Researcher: The target is bacterial nitrogen regulatory protein P-II: MKKIEAIIRKSKFDEVKEALHSIEVNFFSYWDVTGVGNEKEGHVYRGISYSTTDIQRRYLTIVVSDDFLEKTVSKILEAAYSGNVGDGKIFVSEVLQAYRIRTKEDGLAGIN

The starting antibody Fv is: VH: QVQLQQSRAELARPGASVKMSCKASGYPFTFGTMQWVKQRPGQALEWIGYIYLIIDVIKNNQKFKDKATLTADKSSSTAYMQLSSLTSDDSAVYYCAREFLFDMYWGQGTTLTVSS VL: DIVLTQSPAILSVTPGDSVSLSCRASQSVSRFLHWYQQRSHESPRLLITYASKLVSGIPSRFSGNGSGTDFTLNINSVETEDFGMYFCQQDYILPYTFGGGTKLEIK

Structure prediction before any mutation:
């Protein structure tokens, strides 16, 4: 089992969600994050410099079987892409075991 | 506008090798799979394999494991397939195809003729 | 390898007819079944992906349904440009495989 963590633009979330549902990846969690990045926007109003140091993004966390890793990563990459700085990142890590709290099912049965 | 331009028709002798190219334009080359497909005249398509550069994956049909080698050059946005130890059974049209999201874009095909 | 069996092998119709093409998998491919059209001397063209998703730019007279082992491509009111070969393809289990095709021809 693999865990996928994706940091994407909020404006791309609906496209990413639709792509994931189309390949039957229906169970994932998300929340908004504020990140520090290389993008700096300077604004000047009446000689006072304003800057936005915080970049809001959407963070997704998904656990999939090893067989679905490539399909899932591919769809996130493709749906979240804009070509501009700040498109985001995907991290993949190993999941040793998963449990469904209600039924105590484990492994692949525990991630759905 | 996604475009895949394949190399010209090849004529080869048995036992030789050929290397076909598929030059991509109109998209970020490393995103999506680049697939290779064989079609003999009047026959169904056969999947050879794909390369997906951004995630560092190459998959091959076991039938073509010792026949076809898939590579790519990011700097020229070009995918390659090398066919080795050619026989008359390798005479076919070979397509490259790009899968991106829910779209598939095909090259025009490269005809290989292997004759003694 | 998953075998995809298409029927009929040849389907003769008049423009304006509605038709259904069948694809049966030797084992479940879930909804990971795709439909292609190939006109004479042309490259394949994707029509339907993931059993029922219409590809952008494909006319709405094409539709697909099915899951598991049994899949159908529907063409509502066949037009003259629709004649040619139709293939199903699965990408659920490696190696990916194609069906033998159905030839749609003018009656």
């Amino acid at each position: 089992m693999k865990k996928i963590e994706a940091i994407i633009r909020k404006s791309k979330f609906d496209e990413v969600k639709e792509a994931l549902h189309s390949i039957e990846v229906n169970f994932f969690s998300y929340w908004d994050v504020t990140g520090v990045g290389n993008e700096k926007e300077g604004h000047v109003y009446r000689g006072i410099s304003y800057s936005t140091t915080d970049i809001q993004r959407r963070y997704l966390t998904i656990v999939v079987s090893d067989d679905f890793l490539e399909k899932t990563v591919s769809k996130i990459l493709e749906a979240a892409y804009s070509g501009n700085v700040g498109d985001g990142k995907i991290f993949v890590s190993e999941v040793l075991q998963a449990y469904r709290i209600r039924t105590k099912e484990d492994g692949l049965a525990g991630i759905n | 506008q996604v475009q895949l331009q394949q190399s010209r028709a090849e004529l080869a002798r048995p036992g030789a090798s050929v290397k076909m190219s598929c030059k991509a334009s109109g998209y970020p080359f490393t995103f999506g799979t680049m697939q290779w497909v064989k079609q003999r005249p009047g026959q169904a398509l056969e999947w050879i394999g794909y390369i997906y550069l951004i995630i560092d994956v190459i998959k091959n049909n076991q039938k073509f494991k010792d026949k076809a080698t898939l590579t790519a050059d990011k700097s020229s946005s070009t995918a390659y397939m090398q066919l080795s130890s050619l026989t008359s059974d390798d005479s076919a049209v070979y397509y490259c195809a790009r899968e991106f999201l829910f779209d598939m874009y095909w090259g025009q095909g490269t005809t290989l003729t292997v004759s003694s | 390898d998953i075998v995809l069996t298409q029927s009929p092998a040849i389907l003769s119709v008049t423009p304006g007819d509605s038709v259904s093409l069948s694809c049966r998998a030797s084992q479940s491919v879930s909804r990971f079944l795709h439909w292609y059209q190939q006109r004479s001397h042309e490259s394949p063209r994707l029509l339907i992906t993931y059993a029922s998703k219409l590809v952008s730019g494909i006319p709405s007279r094409f539709s697909g349904n099915g899951s598991g082992t049994d899949f159908t491509l529907n063409i509502n009111s066949v037009e003259t440009e629709d004649f040619g070969m139709y293939f199903c393809q699965q990408d659920y289990i490696l190696p990916y495989t194609f069906g033998g095709g159905t030839k749609l021809e003018i009656k």

Modeller: All structures and outcomes here are computed; no binder has been made or measured.

Researcher: Numbering each chain sequentially, with H: and L: for the antibody and no prefix for the target, what does L:Phe32Trp/L:Tyr50Val do? L:Phe32 lies against Ile23, Phe68 and Lys71, and L:Tyr50 against Ile23.

Modeller: Predicted affinity decreases sharply, and no reliable pose emerges. Tryptophan may crowd its site, or valine may fall short of Ile23. The starting design remains the running best.

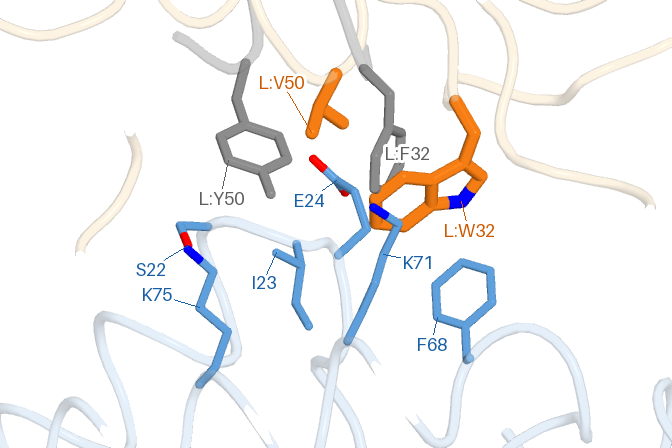
L:Phe32Trp/L:Tyr50Val, old side chains gray and new ones orange, with target Ile23, Phe68 and Lys71 in blue. Here and below, any dashes link polar atoms that lie close in one sampled model; the description keeps to bonds found in a majority of the models.

Researcher: And H:Tyr50Lys/H:Phe100Arg? The tyrosine hydrogen-bonds to Glu70, and the phenylalanine rests against Glu78.

Modeller: It ranks about the same and is not kept. In a different pose, H:Lys50 forms a salt bridge with Glu78 and H:Arg100 with Glu24. Repulsion between H:Lys50 and nearby Lys75 may offset these gains.

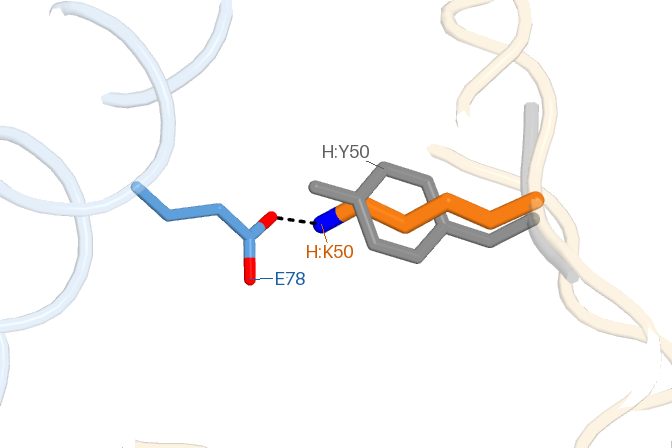
H:Tyr50Lys near Glu78, with the old binder overlaid on the new pose.

Researcher: What about H:Phe100Leu/L:Tyr50Gly, replacing the rings that meet Glu78 and Ile23, respectively?

Modeller: That is predicted to destabilize the complex greatly. The pose is uncertain, but glycine plausibly leaves hydrophobic Ile23 uncovered and loosens its own loop.

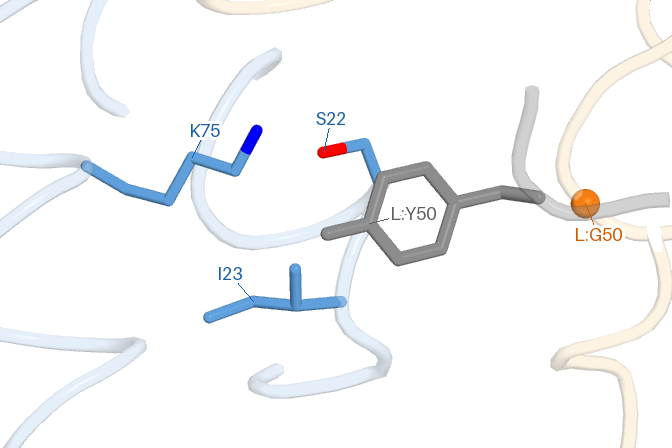
L:Tyr50Gly beside Ser22, Ile23 and Lys75.

Researcher: H:Phe31 contacts Tyr81. H:Leu101 sits against Glu78 and Ala79, with backbone hydrogen bonds to Lys75 and Glu78. How does H:Phe31Ile/H:Leu101Lys fare?

Modeller: It ranks far lower, with no dependable placement. Burying a charge beside Ala79 could be costly, as could losing the ring against Tyr81.

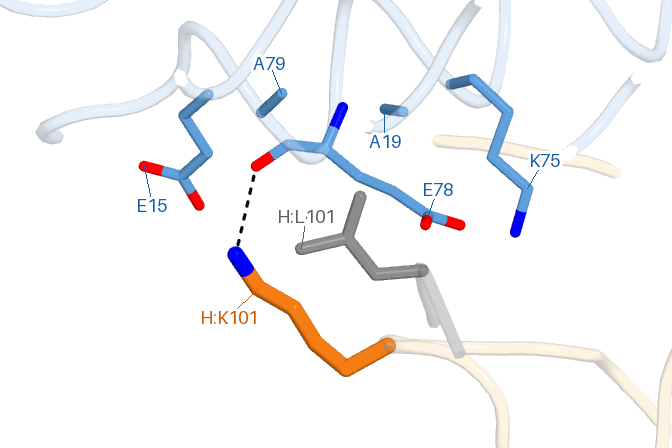
H:Leu101Lys among Ala19, Lys75, Glu78 and Ala79.

Researcher: What happens with L:Ser30His/L:Lys53Arg? The serine hydrogen-bonds to Glu24, while the lysine only grazes Ser22.

Modeller: Predicted affinity increases, making this the running best. L:His30 keeps the hydrogen bond and also lies against Glu24, while L:Arg53 forms a salt bridge with Glu18. Nearby, L:Phe32 gains contact with Glu24, and L:Tyr50 a hydrogen bond to Lys75. Histidine's ring and arginine's longer reach probably suit these acidic residues, though neither substitution can be credited alone.

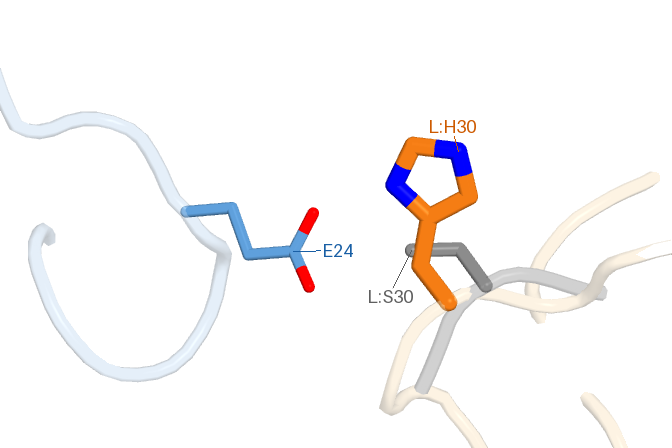
L:Ser30His beside Glu24.

Researcher: From there, what of H:Ile55Val/L:Arg31Tyr? H:Ile55 brushes Glu70, Val73, Ser74 and Leu77, and the L:Arg31 backbone hydrogen-bonds to Glu24.

Modeller: The pair is predicted to weaken binding severely, leaving no trustworthy pose. A backbone bond and glancing contacts explain little, although losing positive charge near Glu24 might matter.

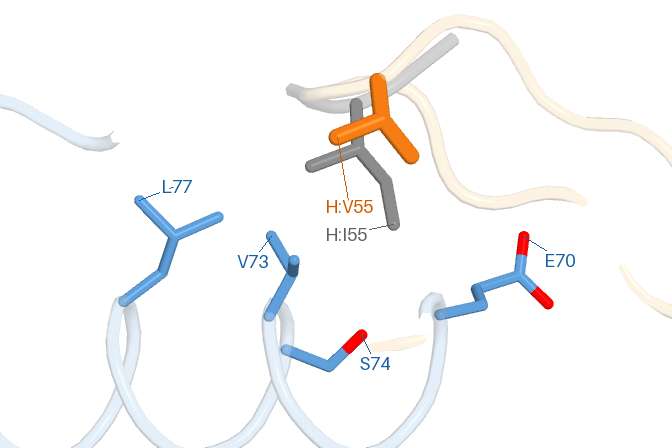
H:Ile55Val facing Glu70, Val73, Ser74 and Leu77.

Researcher: And L:Arg31Ile/L:Arg53Thr, at the backbone bond to Glu24 and the salt bridge to Glu18?

Modeller: This step ranks far below the running best and cannot be placed reliably. Removing both positive charges probably reduces attraction to those glutamates.

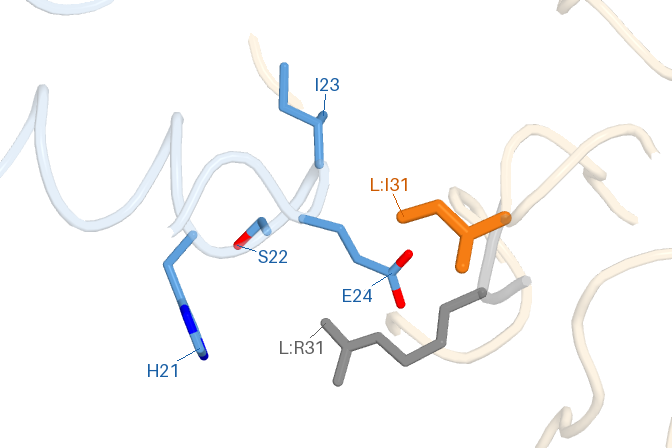
L:Arg31Ile near His21, Ser22, Ile23 and Glu24.

Researcher: H:Phe31Met/H:Leu101Arg changes the ring against Tyr81 and the leucine against Glu78 and Ala79. What follows?

Modeller: A large decrease in predicted affinity, with the pose unresolved. Despite neighbouring Glu78, the leucine's site may not accommodate a long cation, though methionine could also contribute.

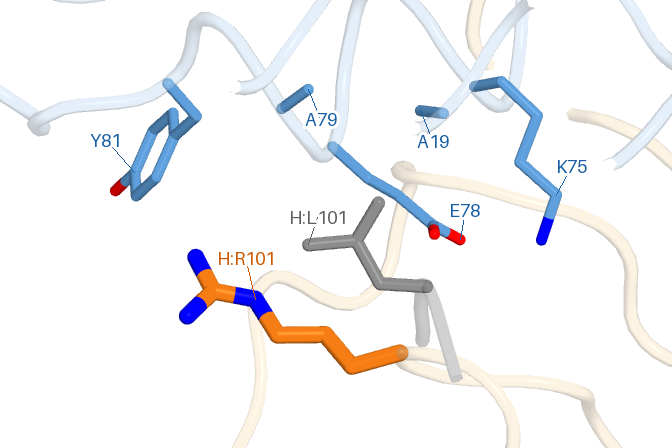
H:Leu101Arg with Ala19, Lys75, Glu78, Ala79 and Tyr81.

Researcher: How about H:Lys59Tyr/H:Leu101Val? The lysine skims Glu70, and the leucine still meets Lys75, Glu78 and Ala79.

Modeller: It is predicted to destabilize the complex markedly, and no clear arrangement appears. Valine is hydrophobic but perhaps too short, and any attraction between H:Lys59 and Glu70 would be lost too.

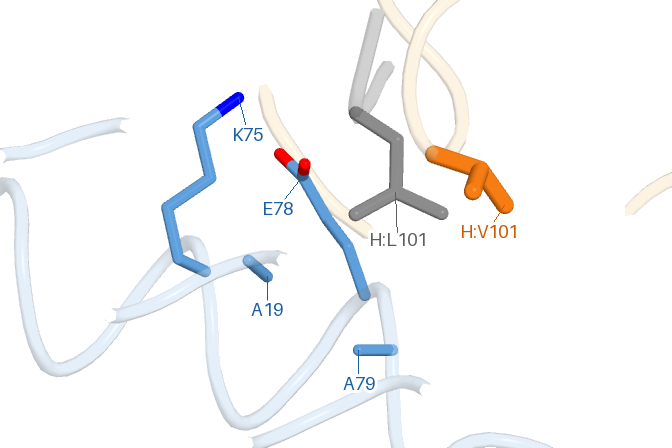
H:Leu101Val near Ala19, Lys75, Glu78 and Ala79.

Researcher: What does H:Leu101Tyr/L:Tyr50Gln do? Besides that leucine, it replaces the tyrosine that touches Ile23 and hydrogen-bonds to Lys75.

Modeller: Predicted affinity decreases steeply, without a credible pose. The new tyrosine may be too bulky by Ala79, while glutamine offers Ile23 little hydrophobic surface.

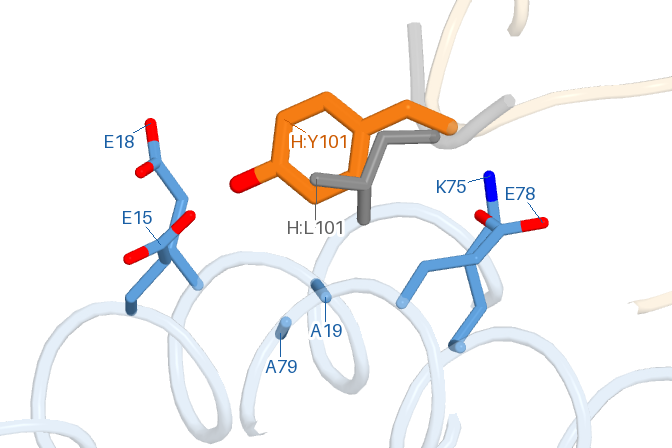
H:Leu101Tyr amid Ala19, Lys75, Glu78 and Ala79.

Researcher: And H:Pro28Ala/L:Arg53Thr? The proline leans on Tyr81, and the arginine pairs with Glu18.

Modeller: The variant ranks much lower, its placement uncertain. Both steps containing L:Arg53Thr fare badly, suggesting that the salt bridge matters, but neither isolates it.

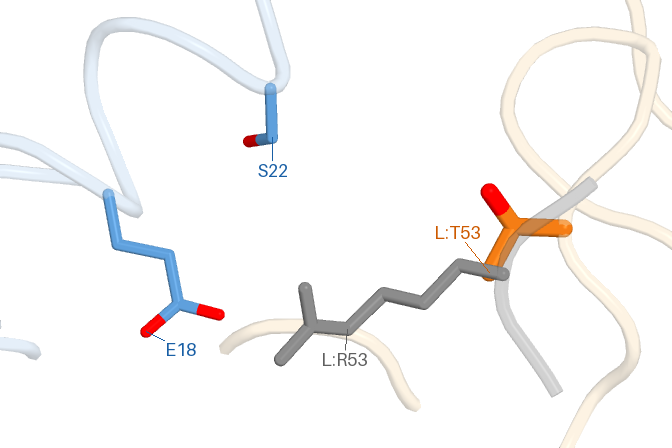
L:Arg53Thr beside Glu18 and Ser22.

Researcher: What comes of H:Ile55Lys/L:Arg31Lys? The isoleucine lightly touches the helix around Val73, and the arginine's backbone bonds to Glu24.

Modeller: It is predicted to weaken binding. L:Lys31 preserves the backbone bond, but H:Lys55 finds no lasting contact, and H:Tyr52 loses Ser74 and Glu78. Salt bridges appear elsewhere, so the cause is unclear; lysine may suit the surface around Val73 poorly.

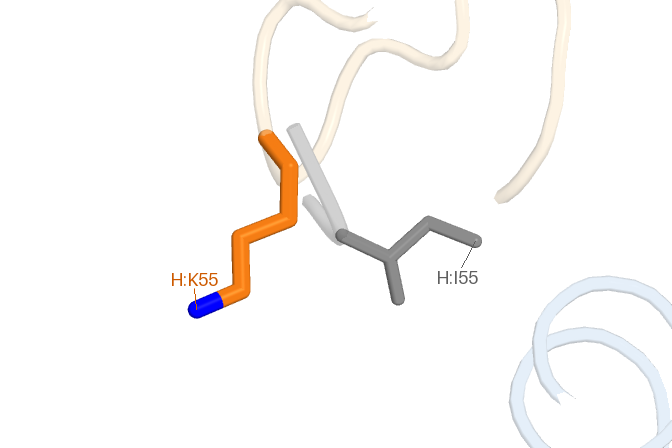
H:Ile55Lys, with the old binder overlaid on the new pose and no target residue close enough to draw.

Researcher: And H:Leu101Tyr/L:Phe32Val? The leucine's side chain meets Glu78 and Ala79, while the phenylalanine spans Ile23, Glu24, Phe68 and Lys71.

Modeller: That ranks lower. The pose shifts, with H:Tyr101 keeping the backbone bonds but losing Ala79, and L:Val32 reaching only Glu24 and Phe68. H:Pro28 also leaves Tyr81. Poorer hydrophobic fit probably outweighs the contacts gained elsewhere.

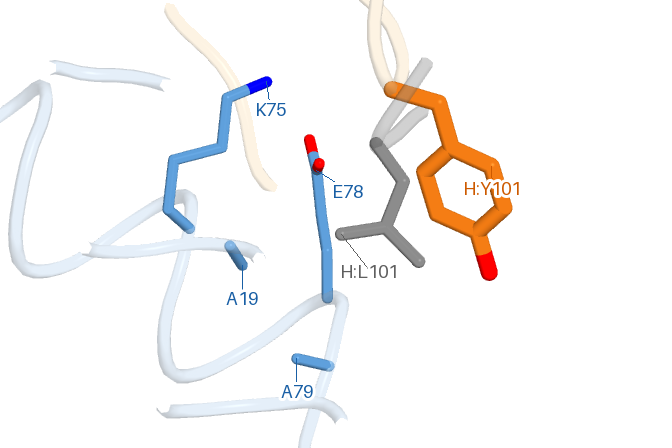
H:Leu101Tyr alongside Ala19, Lys75, Glu78 and Ala79.

Researcher: How does H:Ile55Phe/H:Phe102Tyr compare? H:Ile55 only just reaches the helix around Val73, and H:Phe102 contacts Ala19 and Ser22.

Modeller: It is predicted to strengthen binding and becomes the running best. H:Phe55 settles against Leu69, Glu70 and Val73, while H:Tyr102 stays on Ala19 and hydrogen-bonds to its backbone. H:Tyr52 trades its hydrogen bond to Glu78 for one to Ser74, and H:Glu99 gains a salt bridge with Lys75. The larger side chain likely fills space that isoleucine leaves open, and the added hydroxyl may anchor CDR-H3, but their shares cannot be separated.

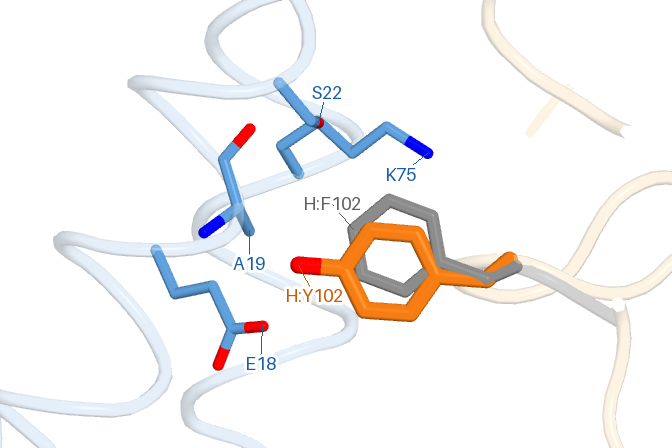
H:Phe102Tyr near Glu18, Ala19, Ser22 and Lys75.

Researcher: On that design, what about H:Tyr52Asp/H:Ile54Val? The tyrosine lies against Glu70 and bonds to Ser74; the isoleucine grazes Leu77.

Modeller: Predicted affinity decreases greatly, with no convincing pose. Aspartate removes the ring and brings negative charge near Glu70, so repulsion is a plausible cause.

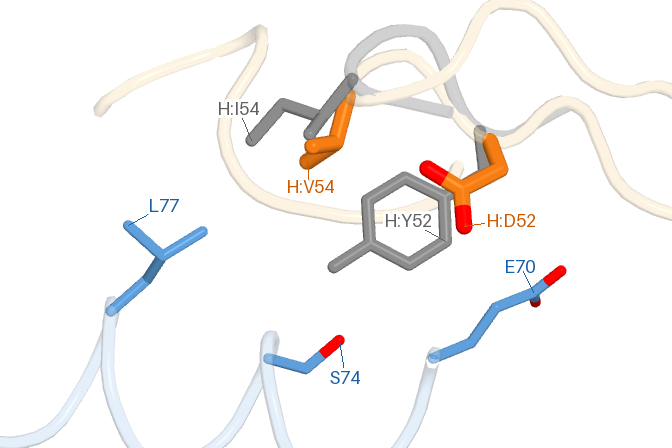
H:Tyr52Asp/H:Ile54Val overlaid on the earlier design's pose, with Glu70, Ser74 and Leu77.

Researcher: And H:Phe31Leu/H:Phe100Lys? H:Phe31 now touches Leu77 and Tyr81, and H:Phe100 rests against Glu78.

Modeller: This is predicted to destabilize the complex. H:Leu31 retains both partners and adds Glu78, but H:Lys100 hardly reaches Glu78. H:Glu99 comes close to that like charge, and H:Phe55 loses Leu69. Lost packing and repulsion may both contribute.

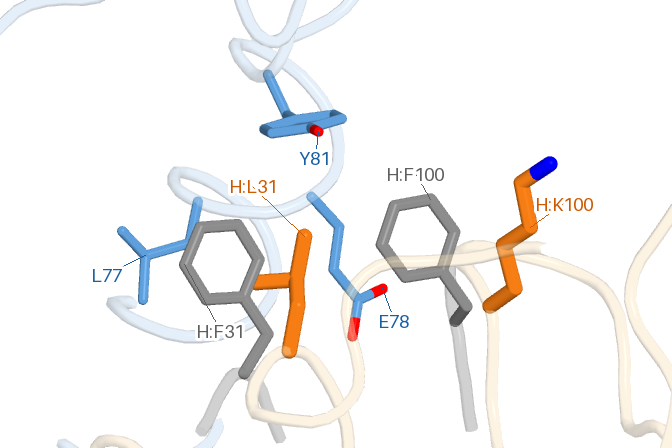
H:Phe31Leu/H:Phe100Lys with Leu77, Glu78 and Tyr81.

Researcher: What of H:Leu101Ala/L:Tyr50Val? The leucine sits against Glu78 and Ala79, and the tyrosine covers Ser22, Ile23 and Lys75, hydrogen-bonding to that lysine.

Modeller: It ranks far lower, and the pose is undetermined. Shrinking both side chains probably leaves gaps, and valine cannot replace the hydroxyl's bond.

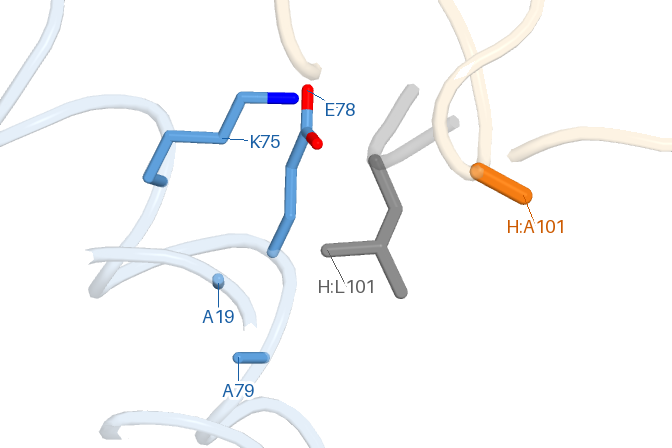
H:Leu101Ala near Ala19, Lys75, Glu78 and Ala79.

Researcher: Which design is best overall?

Modeller: The one carrying L:Ser30His/L:Lys53Arg and H:Ile55Phe/H:Phe102Tyr. It ranks far higher than the start, with moderate confidence in its predicted interface: VH: QVQLQQSRAELARPGASVKMSCKASGYPFTFGTMQWVKQRPGQALEWIGYIYLIFDVIKNNQKFKDKATLTADKSSSTAYMQLSSLTSDDSAVYYCAREFLYDMYWGQGTTLTVSS VL: DIVLTQSPAILSVTPGDSVSLSCRASQSVHRFLHWYQQRSHESPRLLITYASRLVSGIPSRFSGNGSGTDFTLNINSVETEDFGMYFCQQDYILPYTFGGGTKLEIK

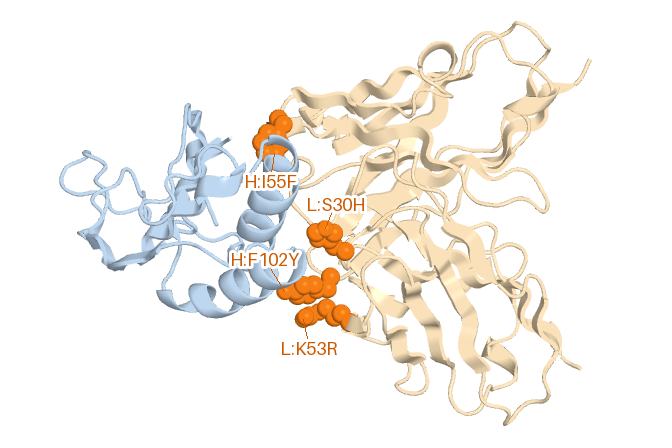
The final complex, target pale blue and binder pale orange, with side chains that differ from the start as orange spheres.

Researcher: What does this target want from a binder?

Modeller: The predictions favor rings against its helices: H:Phe31 by Leu77 and the adjoining loop's Tyr81, H:Tyr52 and H:Phe55 around Glu70, H:Phe100 on Glu78, and L:Phe32 and L:Tyr50 around Ile23. They also favor medium-sized, hydrophobic H:Leu101 by Ala79, since every variant replacing it ranks lower.

The preferred polar partners are L:His30 for Glu24, L:Arg53 for Glu18, H:Glu99 for Lys75 and H:Tyr102 for the Ala19 backbone. The predictions argue against shrinking the contacting rings, removing the light chain's positive charges near Glu18 and Glu24, placing an acid beside Glu70, or swapping hydrophobic residues for cations merely because a glutamate is near. Because the substitutions come in pairs, each single-position preference remains an inference.